# Mutating an antibody Fv against a KH domain protein

A phenylalanine on a helix near the target's N-terminus sits at the centre of this binding site, with side chains from all three heavy-chain CDRs gathered around it. The target is a KH type-2 domain-containing protein from unclassified Candidatus Pelagibacter, possibly just one domain of it. Every structure and effect on binding described here is computed, not measured.

Target sequence: MSKSKFFAEITREAIFRFTNQEIPYQTNVITQKVIRTKSVKIYQNLVVKNKNQQRIIIGKSGKMLKLIGQYSRKQLEEILKSKVHLFLNVIVGN

Starting antibody Fv: VH: QVQLQQSGAELMKPGASVKISCKATGYSLRGYLMAWVKQRPGHGLEWIGEIFARRGLKNYNEKFKGKATFTADTSSNTAYMQLSSLTSEDSAVYYCARTEPLFFEMSYWGQGTTLTVSS VL: DIQMTQTTSSLSASLGDRVTISCRASQDIDGDLNWYQQKPDGTVKLLIYYASNLHSGVPSRFSGSGSGTDYSLTISNLEQEDIATYFCQQNFDYPATFGGGTKLEIK

Predicted complex (target, then binder):
């Protein structure tokens, strides 16, 4: 098990908070990169089952993804006691 | 002035269970992970696993799944490890250690708890 | 599991010496390597995290270096209080694993 899963679980909490039904259970969060400098940069992929779920997680004009990202970033900042820049990408997995 | 105070030495019989406590002072348990480490003479240090009390997130070394159970009480700022079905192989010194969430270093360690399992 | 190897199990040196303790990982751990000191009374303290960062309150005579699979801890100007066993430990992947330790004695 990779330590990147620790950061991924924080973003998974945000997905559970803002989405419904099967989406939180079918979405995998993968931390791609963590850059640990004065501010922390965290890059994550939200891997969804199909394009319909991708559209739902992104939301109209990206609004849902922004809400997910803002919530997760605030949680990460509290935990890491550092300024966090969180970069989310939603991709469809096979 | 971070300090981890562990419960005292235990003398136990095979088949019993024991619960070791680790009280944190100088910081809130919620903000960090707590690791547990086993040391037997001649066997070095073994990471048993960790708990992140804020989320109830637990990661066990596969070797210790079924043997060790982690809990935490944030109101008393105390972490616990229970060891079940004790055997002589469980005789060791056990440490708790605060683990930092960014680099996962064990930044502060408890004093150790000696467990002796004998018939 | 990632295996951590400290090939020198014990090491004897004189006060004032400079000593280097080696640690090798079974795979690239991208600098995710810590060093701990265990005194004879069992007290354990963090010295170095992420290969080369000095933990708060640790004397500057301790330093860490390395990358990839090969890492080292250097103690300059050895003091009596440095009698201890030194362990490396990787945090790159679960489970966290420790080297076997290097016991340092002052002759």
């Amino acid at each position: 098990m990779s330590k990147s899963k620790f950061f991924a679980e924080i973003t998974r909490e945000a997905i559970f908070r803002f989405t419904n039904q099967e989406i939180p259970y079918q979405t995998n969060v993968i931390t791609q990169k963590v850059i640990r400098t004065k501010s922390v940069k965290i890059y994550q992929n939200l891997v969804v089952k199909n394009k319909n779920q991708q559209r739902i997680i992104i939301g109209k004009s990206g609004k849902m993804l922004k809400l997910i990202g803002q919530y997760s970033r605030k949680q990460l900042e509290e935990i890491l006691k550092s300024k966090v820049h969180l970069f989310l990408n939603v991709i469809v997995g096979n | 002035q971070v300090q981890l105070q562990q419960s005292g030495a235990e003398l136990m019989k095979p088949g019993a269970s024991v619960k070791i406590s680790c009280k944190a002072t100088g910081y809130s348990l919620r903000g960090y992970l707590m690791a547990w480490v086993k040391q037997r003479p001649g066997h070095g240090l073994e990471w048993i696993g960790e708990i992140f009390a804020r989320r109830g997130l637990k990661n066990y070394n596969e070797k210790f799944k079924g043997k060790a159970t982690f809990t935490a009480d944030t109101s008393s700022n105390t972490a616990y490890m229970q060891l079940s079905s004790l055997t002589s192989e469980d005789s060791a010194v056990y440490y708790c250690a605060r683990t930092e969430p960014l680099f996962f270093e064990m930044s502060y360690w408890g004093q150790g708890t000696t467990l002796t399992v004998s018939s | 599991d990632i295996q951590m190897t400290q090939t020198t199990s014990s090491l004897s040196a004189s006060l004032g010496d400079r000593v280097t303790i080696s640690c090798r990982a079974s795979q690239d751990i991208d600098g995710d390597l810590n060093w701990y000191q265990q005194k004879p009374d069992g007290t354990v303290k963090l010295l170095i995290y992420y290969a080369s960062n000095l933990h708060s309150g640790v004397p500057s005579r301790f330093s860490g270096s390395g990358s990839g699979t090969d890492y080292s801890l250097t103690i300059s100007n050895l003091e009596q209080e440095d009698i201890a066993t030194y362990f490396c430990q990787q945090n790159f992947d679960y489970p966290a694993t420790f080297g076997g330790g290097t016991k340092l004695e002052i002759k």

Residues are numbered sequentially along each chain, not by an antibody scheme. The phenylalanine, target F6, belongs to a hydrophobic surface that includes F7, I79 and L80 and is bordered by charged K3, E13, R36 and E78. Each mutant is made from, and compared with, the incumbent: the best design so far.

## Heavy-chain R55M and F103Y

Heavy-chain R55M with F103Y gives a better predicted binder, which becomes the incumbent. In CDR-H2, methionine gives up arginine's salt bridge to target E13 but still lies against that residue and also reaches I10. In CDR-H3, tyrosine rests on target R36 as phenylalanine did. The added hydrophobic contact may repay the lost charge pair, though either mutation could be responsible.

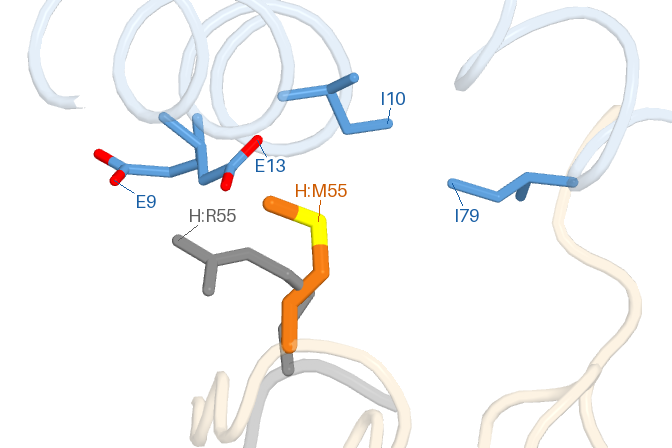
Heavy-chain R55M beside target E9, I10, E13 and I79, with the old side chain gray, the new one orange and target residues blue. Each close-up shows one of several predicted models, with close polar atoms joined by dashes; the discussion ignores those that don't recur across predictions.

## Heavy-chain F104L and light-chain Y94F

With heavy-chain F104L and light-chain Y94F, the modelled interaction gets weaker. F104 in CDR-H3 covers target K3, F6 and F7, whereas the smaller leucine only grazes K3 and F6. The ring at light-chain 94, in CDR-L3, shifts from target K3 to K5, and light-chain N91 also loses K3. Thinner coverage of this helix is a likely cause, and the incumbent stays.

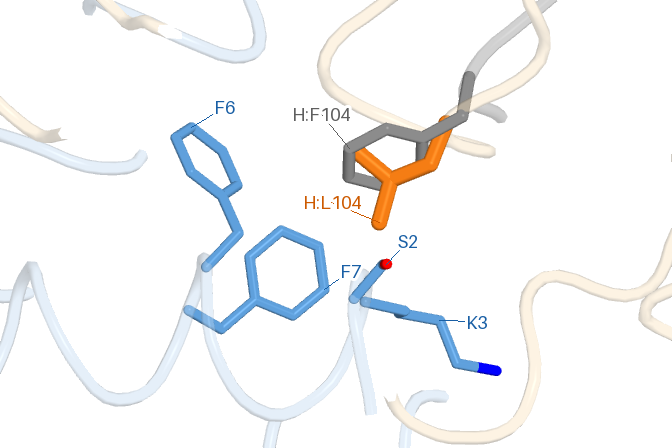
Heavy-chain F104L with target S2, K3, F6 and F7.

## Heavy-chain K58I and light-chain Y94S

Heavy-chain K58I plus light-chain Y94S is predicted to be beneficial, and both are carried forward. Position 58 in CDR-H2 has no lasting target contact with either side chain. The small serine gives up tyrosine's contact with target K3 and just brushes M1. Target K3 also leaves light-chain N91 and forms a salt bridge with light-chain D32, perhaps a more suitable partner for a lysine.

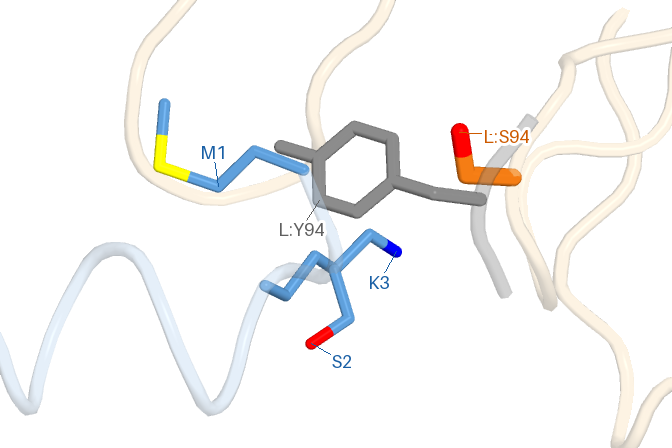
Light-chain Y94S with target M1, S2 and K3.

## Heavy-chain F104I and light-chain N91G

The mutant carrying heavy-chain F104I and light-chain N91G is predicted to bind more weakly and is set aside. Isoleucine keeps target K3 but loses F6, suggesting that a branched aliphatic group cannot replace the ring. Glycine in CDR-L3 gains a backbone hydrogen bond to target K3, and light-chain D32 gains a salt bridge to target R36, but these apparently do not compensate.

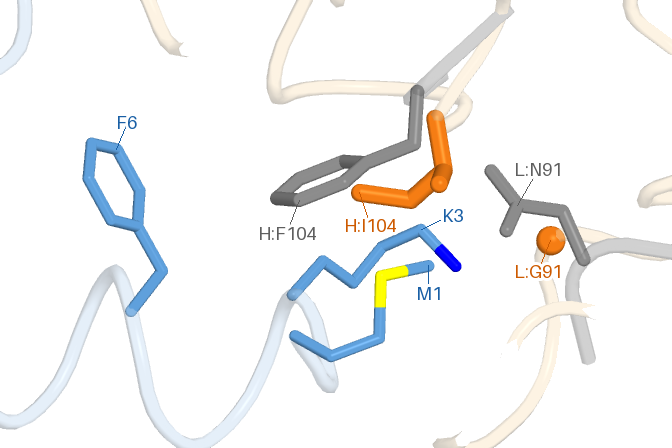
Heavy-chain F104I and light-chain N91G with target M1, K3 and F6.

## Heavy-chain G31A and Y103D

With heavy-chain G31A and Y103D, the modelled interaction gets stronger, making this the new incumbent. Aspartate forms a salt bridge with target R36, where tyrosine only leaned on it. In CDR-H1, alanine turns a glancing contact with target K81 into a backbone hydrogen bond, possibly by steadying the loop. Heavy-chain L57 also settles onto target F6, while heavy-chain L102 loses its backbone hydrogen bond to R36. Both mutations may contribute.

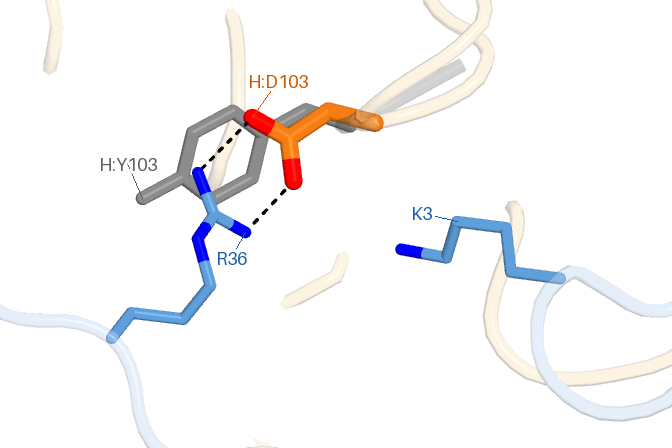
Heavy-chain Y103D with target K3 and R36.

## Heavy-chain L33F and light-chain F92D

Heavy-chain L33F with light-chain F92D makes a poorer predicted binder, so neither is kept. Position 33 in CDR-H1 meets target F6 as either leucine or phenylalanine, and position 92 in CDR-L3 has no persistent target contact in either form. The larger ring at 33 might fit less comfortably, but the contacts do not explain the loss.

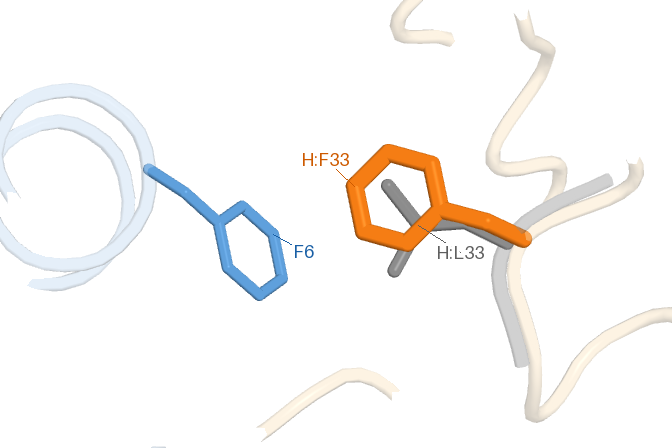
Heavy-chain L33F with target F6.

## Heavy-chain S28N and light-chain F92D

Heavy-chain S28N with light-chain F92D is predicted to be neutral, and the incumbent stays. Neither position 28, in CDR-H1, nor position 92 engages the target steadily, before or after. Because F92D is tolerated here, L33F becomes the likelier cause of the previous result.

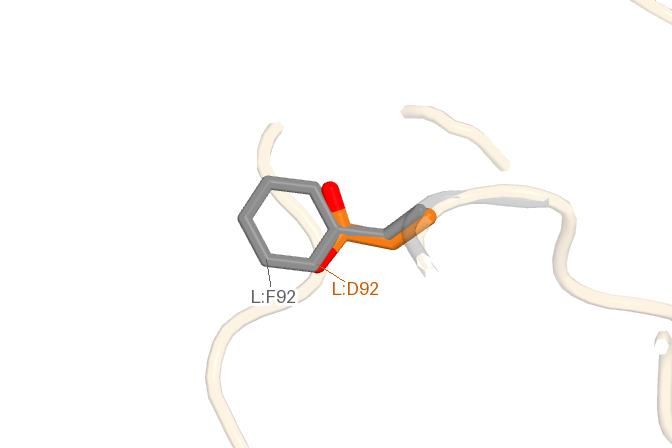
Light-chain F92D, with no target residue near enough to draw.

## Heavy-chain S28N and D103Y

Combining heavy-chain S28N and D103Y is predicted to be deleterious, and the pair is dropped. Restoring tyrosine reduces the salt bridge with target R36 to simple packing, although heavy-chain L102 regains its backbone hydrogen bond there. Elsewhere, heavy-chain N59 replaces E50 in bonding to the target M1 backbone, and heavy-chain M55 loses target E9. Since S28N again makes no steady contact and was part of a neutral pair, the missing negative charge is the probable cause.

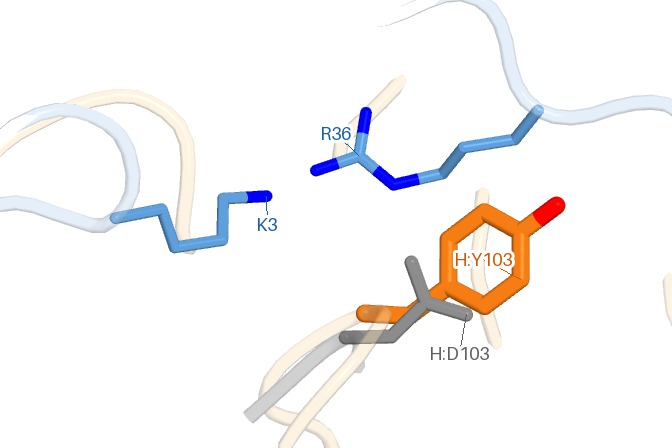
Heavy-chain D103Y with target K3 and R36.

## Heavy-chain L33F and light-chain N91S

The mutant with heavy-chain L33F and light-chain N91S is less likely to bind, by the model, and is not kept. Phenylalanine again meets target F6, serine loses asparagine's faint contact with target K3, and heavy-chain D103 gains a salt bridge to that lysine. These contacts offer no clear explanation. Both mutants containing L33F fall behind, which points toward leucine as the better fit, though L33F is never tested alone.

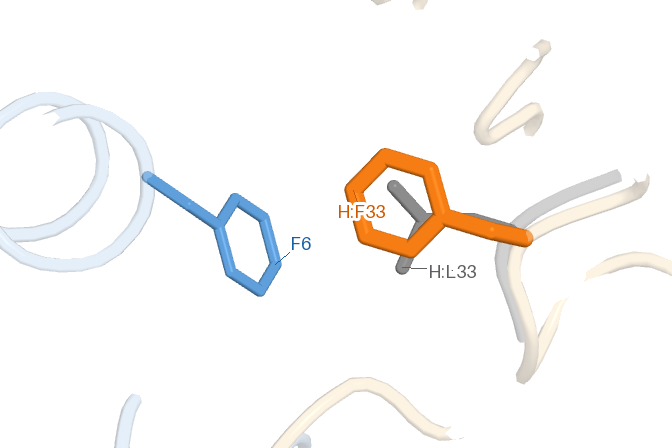
Heavy-chain L33F beside target F6.

## Heavy-chain F52Y and N59W

With heavy-chain F52Y and N59W, both in CDR-H2, the modelled interaction gets much weaker, and the incumbent stands. Tyrosine keeps target F6 and I79, tryptophan reaches F6 as well as M1, and heavy-chain D103 gains a salt bridge to target K3. However, heavy-chain A31 and Y32 lose target K81, and heavy-chain E50 loses its hydrogen bond to target M1. The added bulk may shift the antibody enough to undo these contacts.

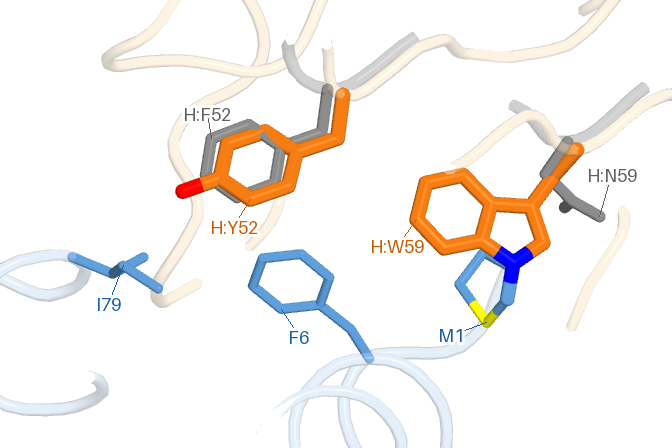
Heavy-chain F52Y and N59W with target M1, F6 and I79.

## Heavy-chain L29I and A53T

Heavy-chain L29I and A53T leave predicted binding about the same and are not adopted. They lie in CDR-H1 and CDR-H2, close in sequence to interface residues, yet neither the old nor the new side chains stay in touch with the target. A CDR position need not be a contact position.

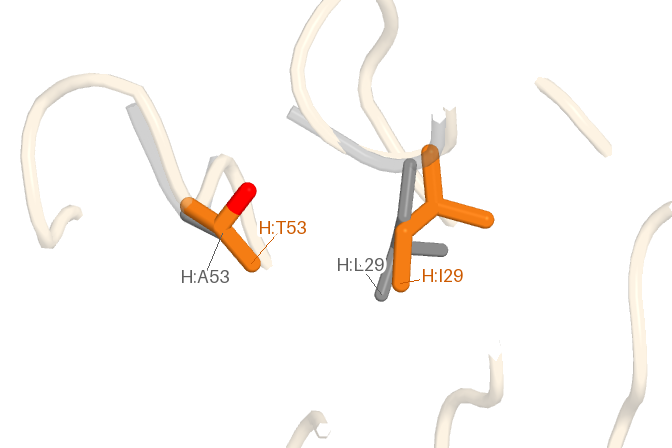
Heavy-chain L29I and A53T, with no target residue close enough to show.

## Heavy-chain R54H and P101M

Heavy-chain R54H with P101M gives a far poorer predicted binder, which is discarded. In the incumbent, R54 in CDR-H2 forms a salt bridge with target E78, hydrogen-bonds to Q75 and lies along I79, while P101 in CDR-H3 sits against target F6 and I79. The mutant cannot be placed reliably, so its contacts are unknown. Histidine lacks arginine's reach and dependable charge, and methionine lacks proline's rigidity; either could matter.

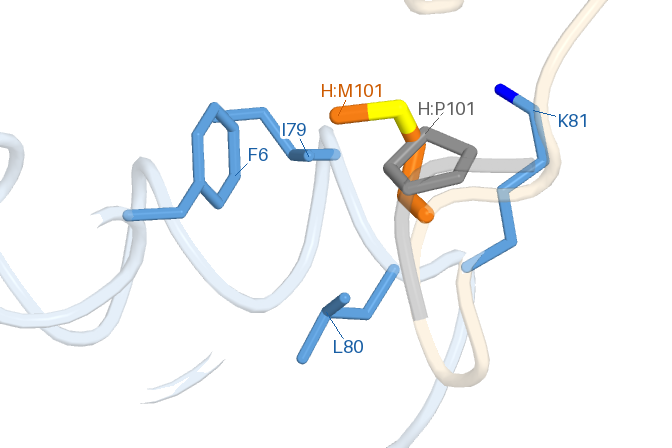
Heavy-chain P101M with target F6, I79, L80 and K81.

## Heavy-chain D103Q and light-chain S94I

Heavy-chain D103Q plus light-chain S94I is predicted to be strongly deleterious, and both are left behind. Glutamine touches target R36 and hydrogen-bonds to K3, but cannot form a salt bridge. Isoleucine contacts target M1 and S2 but loses serine's hydrogen bond to the M1 backbone. Heavy-chain L102 regains its backbone bond to target R36, and heavy-chain M55 loses target E9. The new contacts seem to be poor substitutes for the polar pairings removed.

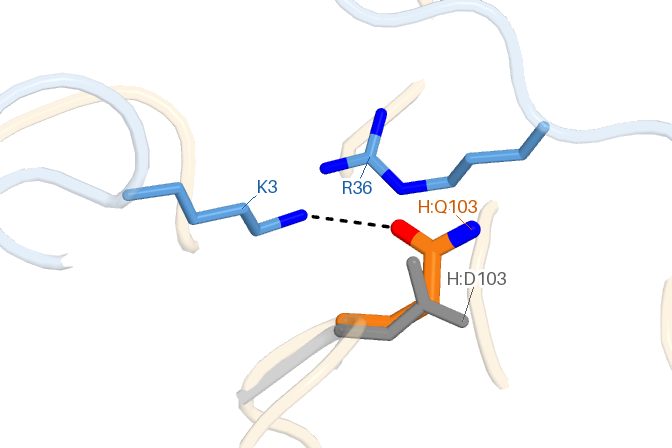
Heavy-chain D103Q with target K3 and R36.

## Heavy-chain L102P and D103Q

With heavy-chain L102P and D103Q, the antibody is much less likely to bind, by the model, so the incumbent remains. No dependable bound arrangement emerges. L102 ordinarily nestles against target R36, V40 and L80, while D103 pairs with R36. Proline shortens the hydrophobic side chain and constrains the backbone as glutamine removes the neighbouring charge, which may disrupt this stretch of CDR-H3.

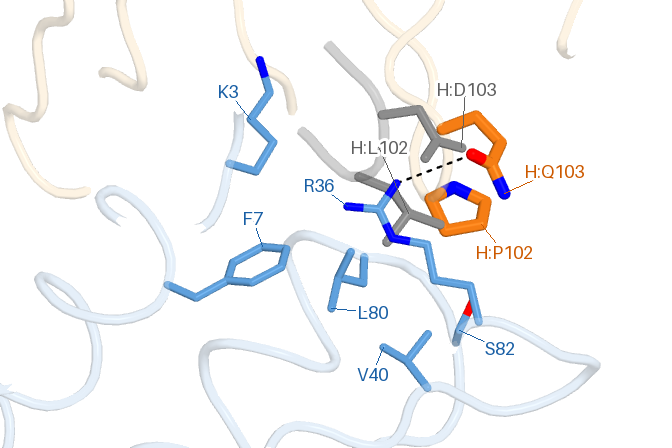
Heavy-chain L102P and D103Q with target K3, F7, R36, V40, L80 and S82.

## Heavy-chain R54W and D103P

The heavy-chain R54W and D103P mutant is predicted to bind far more weakly and is rejected. Its position on the target is uncertain, but neither new side chain is charged, so neither can reproduce the salt bridges to target E78 and R36. Losing both is a plausible cause, as are tryptophan's bulk and proline's effect on the loop.

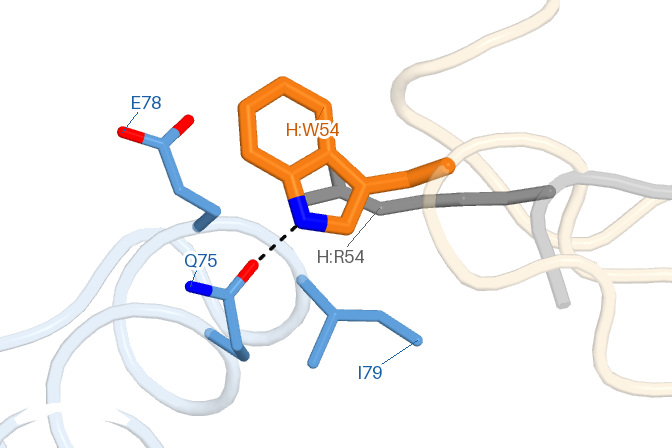
Heavy-chain R54W with target Q75, E78 and I79.

## Heavy-chain N59L and F104D

Heavy-chain N59L with F104D yields a much poorer predicted binder, and neither is retained. In the incumbent, N59 touches target M1 and F104 covers target K3 and F6; for the mutant, the model settles on no convincing complex. Placing a carboxylate beside F6 would probably be costly, because it must shed water to approach a nonpolar ring. N59L may share the blame.

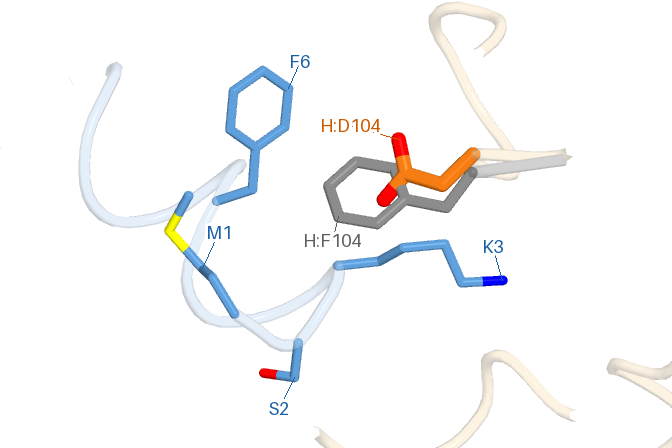
Heavy-chain F104D, laid onto the earlier design's pose, with target M1, S2, K3 and F6.

## The resulting design

The best design overall is the incumbent established by heavy-chain G31A and Y103D. Relative to the start, it carries heavy-chain G31A, R55M, K58I and F103D, plus light-chain Y94S. It is a far better predicted binder than the starting antibody, and its interface is modelled with confidence.

Final sequences: VH: QVQLQQSGAELMKPGASVKISCKATGYSLRAYLMAWVKQRPGHGLEWIGEIFARMGLINYNEKFKGKATFTADTSSNTAYMQLSSLTSEDSAVYYCARTEPLDFEMSYWGQGTTLTVSS VL: DIQMTQTTSSLSASLGDRVTISCRASQDIDGDLNWYQQKPDGTVKLLIYYASNLHSGVPSRFSGSGSGTDYSLTISNLEQEDIATYFCQQNFDSPATFGGGTKLEIK

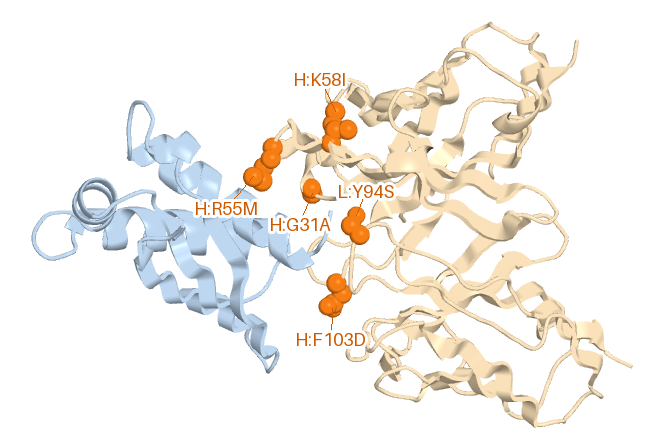
The whole final complex, with the target pale blue, the antibody pale orange and side chains that differ from the start as orange spheres.

## What this target wants from a binder

The predictions favor a hydrophobic centre with matched charges around it, although paired mutations make each single-position preference an inference. Heavy-chain L33, F52, L57, P101 and F104 surround target F6, and heavy-chain L102 covers target V40 and L80. Position 104 appears to need its aromatic ring, while leucine seems preferable at 33.

At the rim, the favored pairings are heavy-chain R54 with target E78, heavy-chain D103 with target R36, and light-chain D32 with target K3. Not every charge needs a partner, since nonpolar heavy-chain M55 serves beside target I10 and E13. Small residues complete the edge: heavy-chain A31 hydrogen-bonds through its backbone to target K81, and light-chain S94 bonds to the backbone of target M1.

The predictions argue against aliphatic or acidic replacements at heavy-chain 104, extra bulk around target F6, removing the charges at heavy-chain 54 and 103, and new prolines in CDR-H3.